Q: The target is a PqqD family peptide modification chaperone from a Candidatus Aenigmatarchaeota archaeon: MLENKKPLLAKNLKIIEYVGILYATFDGERIWEIDRGTYAVMRMCDGKKTVKEIAKEIAEKIDSTVEDVLPTLERILTDLEKHKFITFL

The starting binder is a nanobody: EVQLLESGGGLVQPGGSLRLSCAASGRTSSILRMAWFRQAPGKERELVSEIVGDRRINYADSVKGRFTISRDNSKNTLYLQMNSLKPEDTAVYYCNATVLKGEEPVEYWGQGTLVTVSS

A model of the two together, with the target as the first chain:
Amino acid sequence: MLENKKPLLAKNLKIIEYVGILYATFDGERIWEIDRGTYAVMRMCDGKKTVKEIAKEIAEKIDSTVEDVLPTLERILTDLEKHKFITFL
Amino acid sequence: EVQLLESGGGLVQPGGSLRLSCAASGRTSSILRMAWFRQAPGKERELVSEIVGDRRINYADSVKGRFTISRDNSKNTLYLQMNSLKPEDTAVYYCNATVLKGEEPVEYWGQGTLVTVSS
């Protein structure tokens, strides 16, 4: 079900880099530290690719399978959606 | 907007220990970095230790293995455990925080707490 949805990064989310660490914030009043792997996923959330397509791209880059990647990817995307960093189209 | 209050300084013998605290209040949810600096008489203020982000910790070479920085987010408090103290550790110790204001990092300083290491 989720694998067919198209995640889209929130347009009002800002990404700030400070001394090599990435942070996400909407208004600067609250920040979240974002690891590089999560950021890579966020950059793929263009509202055009499905979750399955994103998993396939990741699997190819890390010499793995969609089956191995998909559970972790879905967890990341669910957490991102919970924080309103993405929406599913 | 962020206020920092240091405590825990005092007089201690060489080889002794102290634990410094820095209570942060105000806009603490956008803190990018917290740090301890120190300034000995006649010297420039120097970085002792810092926490950047959630867990990137750095120490000055002169304190590695002796000092430990930590943070309790539930109390918005930064700590510096200082062990095996030496006379050269004598200084005013300052708490420092870098806070995101809009999209710009802004620094805040505490008033300092004096540590004296002497026989």
């Amino acid at each position: 079900m989720l694998e067919n949805k198209k995640p889209l990064l929130a347009k009002n989310l800002k990404i700030i880099e400070y001394v090599g660490i990435l942070y996400a914030t909407f208004d600067g009043e609250r920040i979240w530290e974002i690891d590089r792997g999560t950021y890579a996923v966020m950059r793929m959330c263009d509202g055009k690719k499905t979750v399955k397509e994103i998993a396939k791209e990741i699997a190819e880059k890390i010499d793995s399978t969609v089956e191995d990647v998909l559970p972790t990817l879905e967890r990341i995307l669910t957490d991102l959606e919970k924080h309103k960093f993405i929406t599913f189209l | 907007e962020v206020q920092l209050l240091e405590s825990g300084g005092g007089l201690v013998q060489p080889g002794g220990s102290l634990r410094l605290s820095c209570a942060a209040s105000g806009r603490t949810s956008s803190i990018l970095r917290m740090a301890w600096f120190r300034q000995a008489p006649g010297k420039e203020r120097e970085l002792v230790s810092e926490i950047v982000g959630d867990r990137r910790i750095n120490y000055a070479d002169s304190v590695k293995g002796r000092f430990t920085i930590s943070r309790d987010n539930s109390k918005n408090t930064l700590y510096l455990q200082m062990n095996s103290l030496k006379p050269e550790d004598t200084a005013v110790y300052y708490c420092n925080a870098t806070v995101l204001k809009g999209e710009e990092p802004v620094e805040y300083w505490g008033q300092g707490t004096l540590v004296t290491v002497s026989s």

Where do they meet?

A: The site spans target residues K14 to E33. Strands supply I16, Y18, I21, Y23 and T25, and a loop runs from F26 to E33. All three of the nanobody's CDR loops reach it. Numbering is sequential along each chain, with no antibody scheme. Every structure and outcome here is a prediction, and nothing is measured.

Q: The starting design is the parent until a candidate beats it. What happens with I to F at position 31 and P to L at 105?

A: Predicted affinity decreases. In the parent, binder I31 in CDR1 only grazes the target's I31, while P105 in CDR3 rests against target Y18. The candidate has no reliable modelled placement, so its contacts are unknown and neither swap can be singled out.

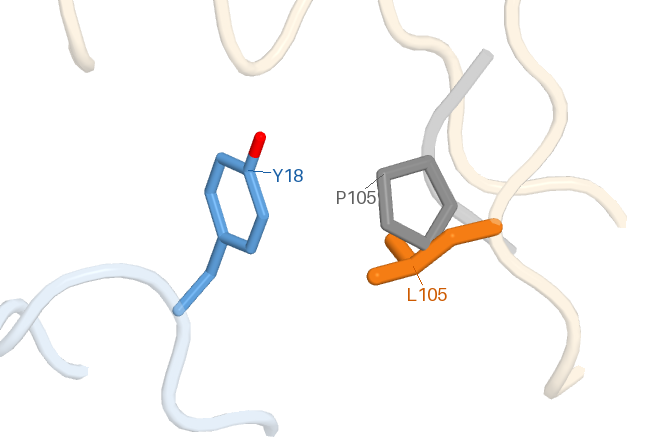
P to L at 105 near target Y18, with the old side chain gray, the new one orange and target residues blue. In every panel, a dashed line is a polar contact in that particular model; a bond that most other predictions lack is treated as absent in the text.

Q: What about V to P at 52, G to K at 53 and T to V at 98?

A: This candidate is expected to be a weaker binder, and its position is uncertain. In the parent's CDR2, V52 contacts target Y18 and I21, and the G53 backbone hydrogen-bonds to target Y23. Valine at 98, in CDR3, lacks the hydroxyl with which threonine can bond to Y18, though any of the swaps could be responsible.

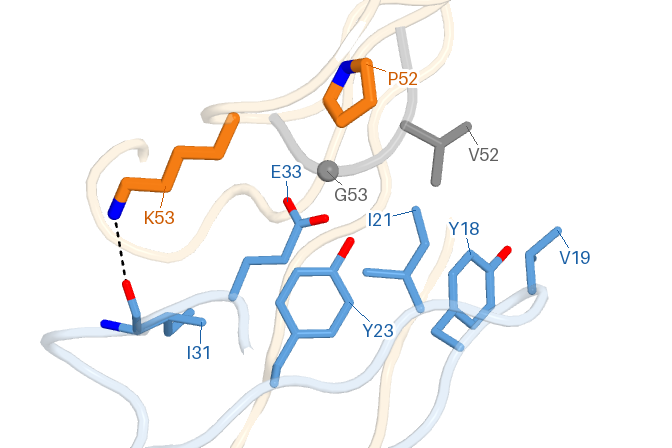
V to P at 52 and G to K at 53, with target Y18, I21 and Y23.

Q: And S to D at position 30?

A: Predicted affinity falls. Binder S30 in CDR1 lightly brushes the target loop from G28 to I31. Aspartate might be repelled by target E29, but no dependable arrangement emerges to support that.

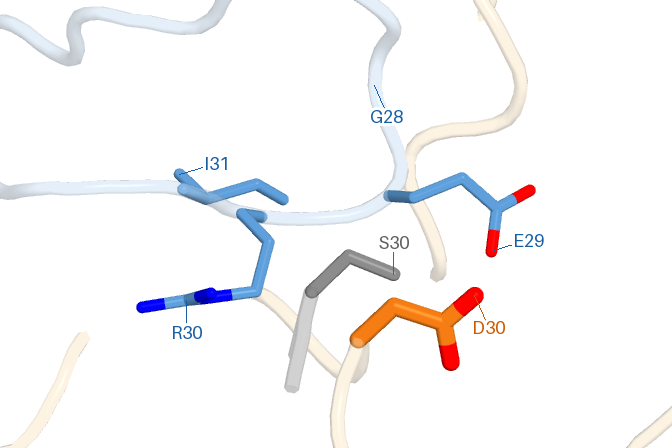
S to D at 30 beside target G28, E29, R30 and I31.

Q: How do L to R at 32 and R to Y at 33 fare?

A: They give a decrease in predicted affinity. Binder L32 in CDR1 nestles among target Y18, Y23 and I31, with a backbone hydrogen bond to Y23, and binder R33 leans on Y18. A charge in that largely nonpolar patch is a plausible cost, although the swaps come together and the complex is poorly defined.

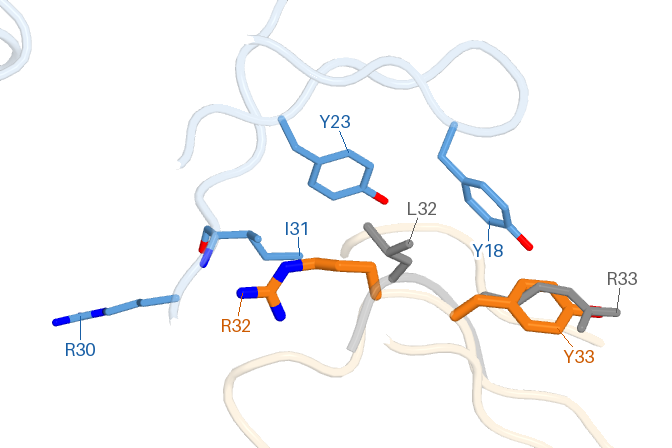
L to R at 32 and R to Y at 33, laid onto the parent's pose, with target Y18, Y23 and I31.

Q: What comes of S to Y at 30 with G to N at 102?

A: A weaker binder is expected. Binder S30 and G102, the latter in CDR3, both skim the target loop around G28. The candidate cannot be placed with confidence, so contacts do not explain the loss.

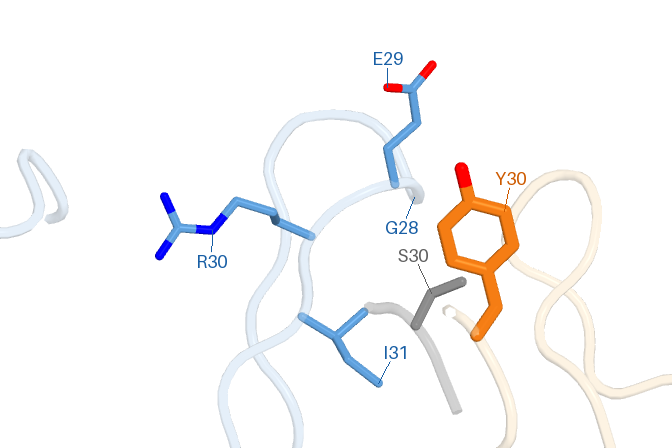
S to Y at 30 beside target G28, E29, R30 and I31.

Q: What about S to Q at 29 and E to F at 103?

A: Predicted affinity rises sharply, and this becomes the parent. Binder S29 in CDR1 hydrogen-bonds to the backbone of target E29; Q29 instead lies against target R30 and pairs backbone to backbone with target I31. In CDR3, E103 contacts target K14 and I16, forming a salt bridge with K14. F103 gives up the bridge but keeps both contacts and adds target T25, D27 and G28. The ring's wider coverage may outweigh the lost charge pair, though either swap could drive the gain.

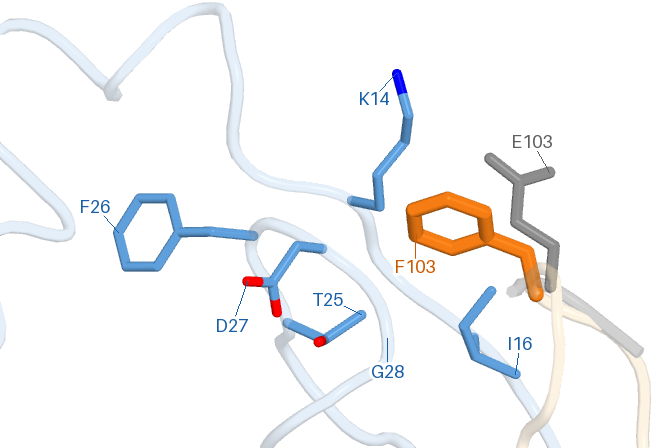
E to F at 103 among target K14, I16, T25, D27 and G28.

Q: What does L to I at position 32 do?

A: It brings a large fall in predicted affinity, with no trustworthy binding geometry. Isoleucine is as nonpolar as leucine but branches next to the backbone. That shape may fit badly among target Y18, Y23 and I31, or disturb the backbone bond to Y23.

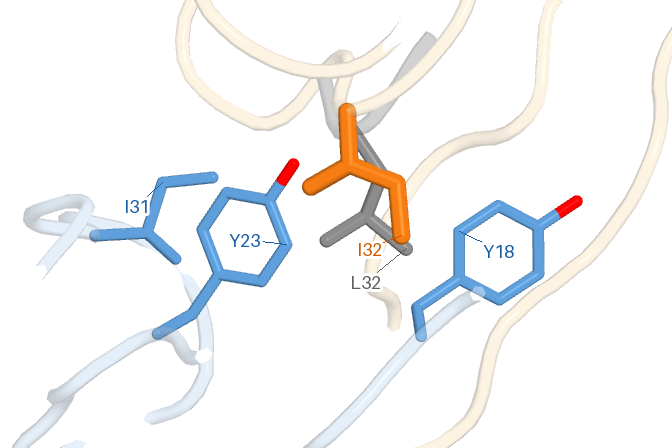
L to I at 32 with target Y18, Y23 and I31.

Q: And L to I at 32 together with V to I at 52?

A: This is expected to be a much weaker binder, again without a clear placement. The swap at 32 is costly alone, so little can be learned about a larger residue at 52 against target Y18 and I21.

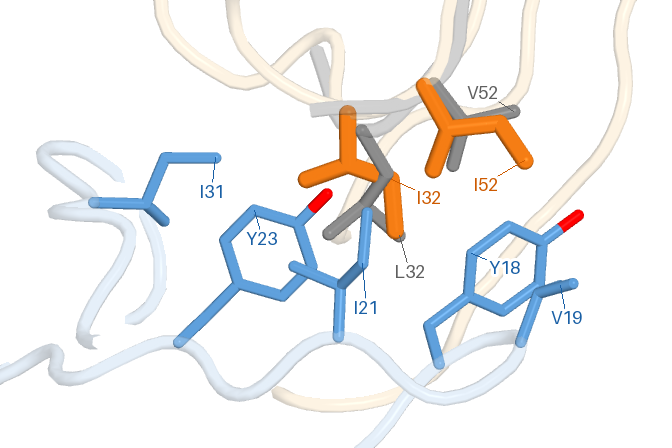
L to I at 32 and V to I at 52, with target Y18, I21, Y23 and I31.

Q: How about S to D at 30, R to F at 56 and F to M at 103?

A: Predicted affinity decreases steeply. The parent's R56 in CDR2 hydrogen-bonds to the backbone of target V19 and lies along target I21. Phenylalanine has no side-chain donor, methionine removes the ring at 103, and aspartate at 30 is already unfavorable in the starting design. With the complex unresolved, their shares are unknown.

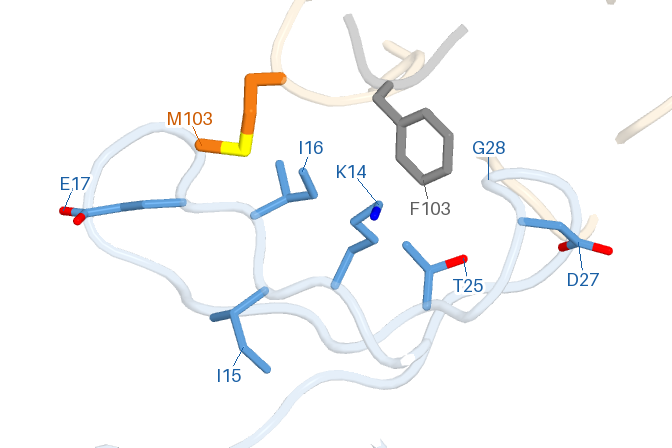
F to M at 103, laid onto the parent's pose, near target K14, I16, T25, D27 and G28.

Q: What follows from L to K at 32 and D to Y at 54?

A: A far weaker binder is expected, with no settled orientation. Binder D54 in CDR2 makes a backbone hydrogen bond with target E33, despite their like charges. Tyrosine removes that repulsion, but any benefit could be masked by lysine's charge next to target Y18, Y23 and I31.

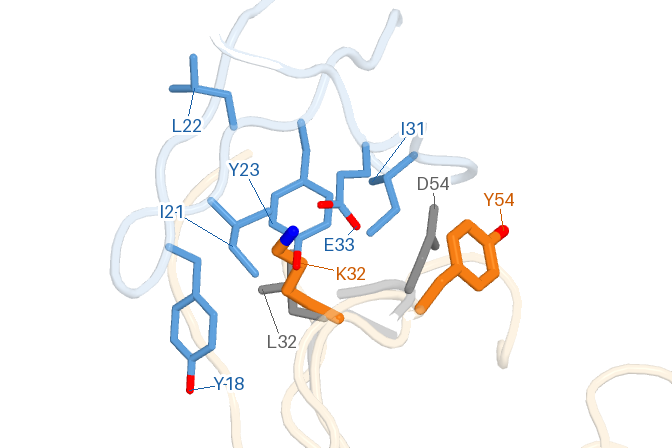
L to K at 32 and D to Y at 54, laid onto the parent's pose, with target Y18, Y23, I31 and E33.

Q: What about G to R at position 102?

A: Predicted affinity increases, so R102 joins the parent. Binder G102 has no lasting target contact, whereas R102 forms a backbone-to-backbone hydrogen bond with target G28. Binder F103 gains one to G28 too, and binder S30 bonds to the backbone of target E29. F103 leaves target I16, and P105 leaves Y18. Since the new bonds at G28 use the backbone, arginine may help by settling the shape of CDR3.

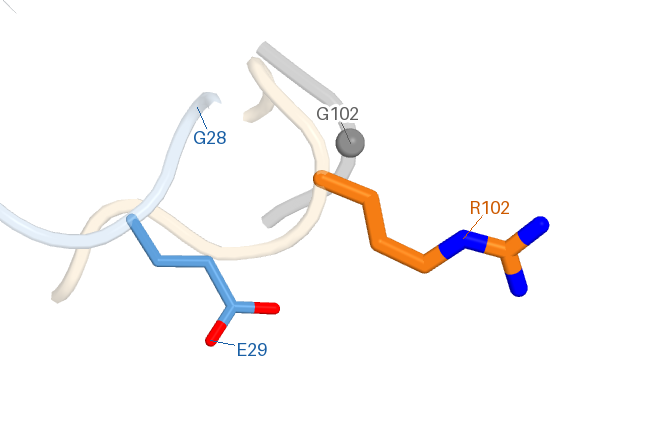
G to R at 102 beside target G28 and E29.

Q: And F to Q at position 103?

A: Predicted affinity falls a long way. Binder F103 covers target K14, T25, D27 and G28, while Q103 merely brushes K14. The backbone bonds from binder 30, 102 and 103 disappear, as does L100's contact with G28, although P105 returns to Y18. The ring appears to hold CDR3 against this loop.

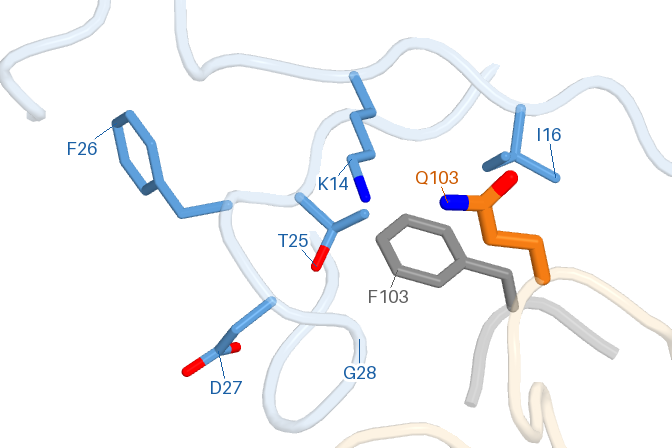
F to Q at 103 among target K14, T25, D27 and G28.

Q: How does S to Y at position 30 fare alone?

A: It is expected to be a weaker binder. Binder Y30 lies against target E29 and R30 but loses serine's hydrogen bond to the E29 backbone. Elsewhere, binder V52 leaves target Y18, T98 bonds to it, P105 touches it, and L100 reaches target T25. These additions do not compensate, suggesting that a small, neutral residue suits position 30.

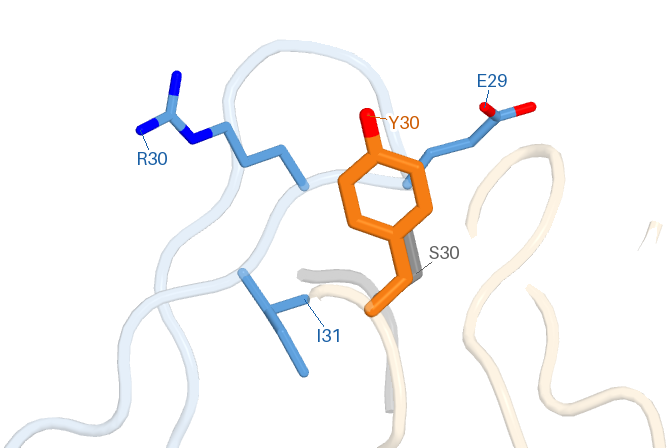
S to Y at 30 with target E29, R30 and I31.

Q: What happens with I to W at 31 and L to Q at 100?

A: The decrease in predicted affinity is large. Binder W31 grazes the target's I31 just as isoleucine does. In CDR3, L100 contacts target I16, G28 and I31; Q100 keeps the isoleucines but loses G28, while P105 regains Y18. A polar amide between nonpolar residues may be costly, but tryptophan's bulk could also contribute.

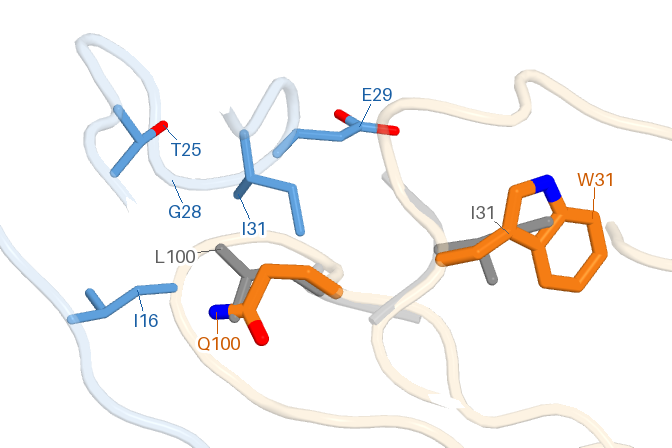
L to Q at 100 and I to W at 31, with target I16, G28 and I31.

Q: What about Q to V at 29, V to A at 52 and R to I at 56?

A: Predicted affinity falls. Binder V29 preserves glutamine's contacts with target R30 and I31, but A52 loses the close fit against target Y18 and I21, and I56 loses both V19 and I21. Binder G53's bond to Y23 and D54's packing against E33 also go, while R55 picks up I21 and P105 picks up Y18. A loosened CDR2 is the likely explanation.

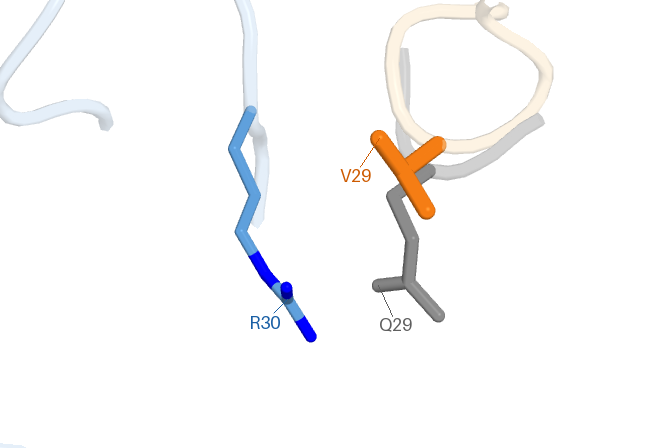
Q to V at 29 beside target R30.

Q: And L to N at 32 with R to Y at 56?

A: The candidate is expected to be a much weaker binder, and where it sits is unclear. Asparagine offers a short polar group to target Y18, Y23 and I31, and tyrosine may not reproduce arginine's bond to target V19. Either could matter.

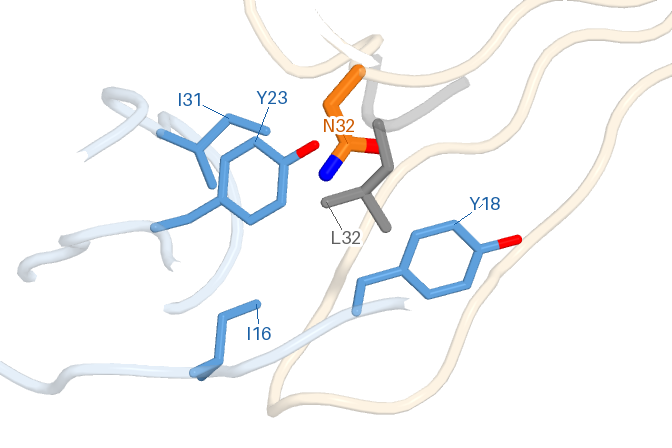
L to N at 32, laid onto the parent's pose, with target Y18, Y23 and I31.

Q: What comes of R to H at 27 and L to F at 100?

A: Predicted affinity decreases greatly. Binder R27 in CDR1 forms a salt bridge with target E29, which the shorter, mostly neutral histidine is unlikely to keep. Phenylalanine might also crowd target I16, G28 and I31. Both ideas are tentative, as no convincing complex emerges.

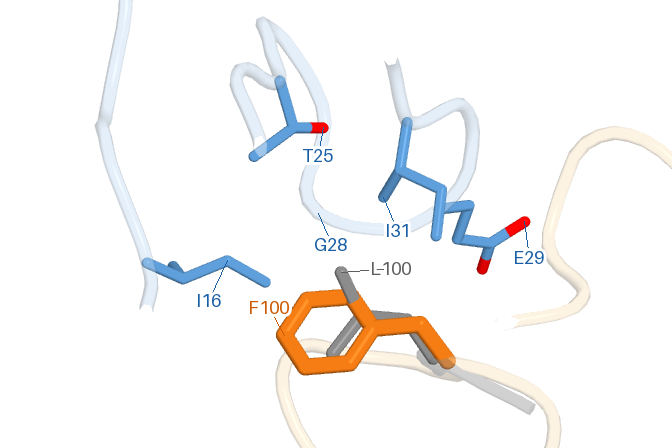
L to F at 100 with target I16, G28 and I31.

Q: How about L to M at 32, D to R at 54 and E to D at 107?

A: Predicted affinity rises, and all three swaps are kept. Binder M32 retains leucine's contacts with target Y18, Y23 and I31, including the backbone bond. R54 keeps the backbone bond to target E33 and replaces repulsion with a salt bridge. Position 107 in CDR3 has no persistent contact either way, and P105 returns to Y18. The charge reversal is an appealing explanation, but no candidate isolates it.

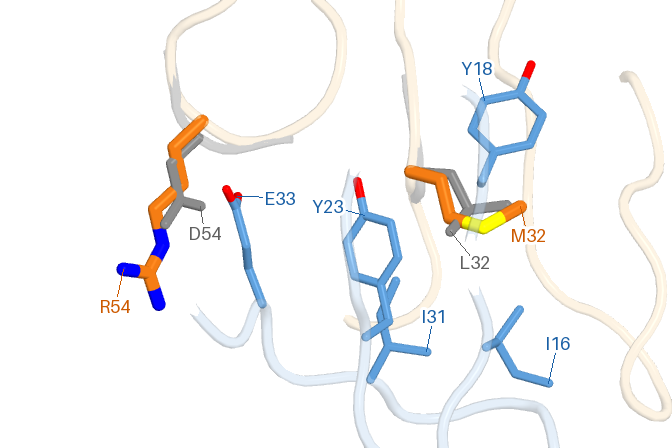
L to M at 32 and D to R at 54, with target Y18, Y23, I31 and E33.

Q: Which design is best overall?

A: That last candidate, which carries Q29, M32, R54, R102, F103 and D107. It is expected to be a far stronger binder than the start, with moderate confidence in its modelled interface.

Its sequence is: EVQLLESGGGLVQPGGSLRLSCAASGRTQSIMRMAWFRQAPGKERELVSEIVGRRRINYADSVKGRFTISRDNSKNTLYLQMNSLKPEDTAVYYCNATVLKRFEPVDYWGQGTLVTVSS

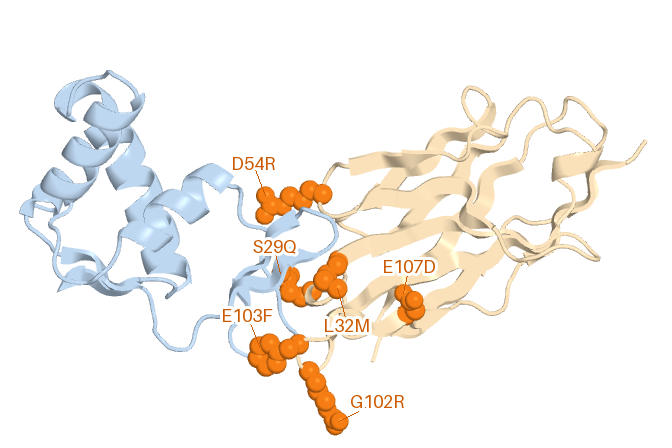
The final complex, with the target pale blue, the binder pale orange and side chains that differ from the start as orange spheres.

Q: What does this target want from a binder?

A: The predictions favor leucine or methionine at binder position 32, against target Y18, Y23 and I31, and an aromatic ring at 103, over target K14, T25, D27 and G28. Arginine at 102 is favored over glycine, with backbone bonds to G28, and a small serine at 30 bonds to the backbone of target E29. With less direct evidence, they favor arginines at 27 and 54 opposite target E29 and E33, Q29 along target R30, L100 by target I16, and V52 and R56 around target I21.

They disfavor isoleucine at 32, aspartate or tyrosine at 30, and glutamine at 103. Charged or polar residues at 32, replacements at 100 and trimmed side chains at 52 and 56 also look worth avoiding, though these appear only alongside other swaps.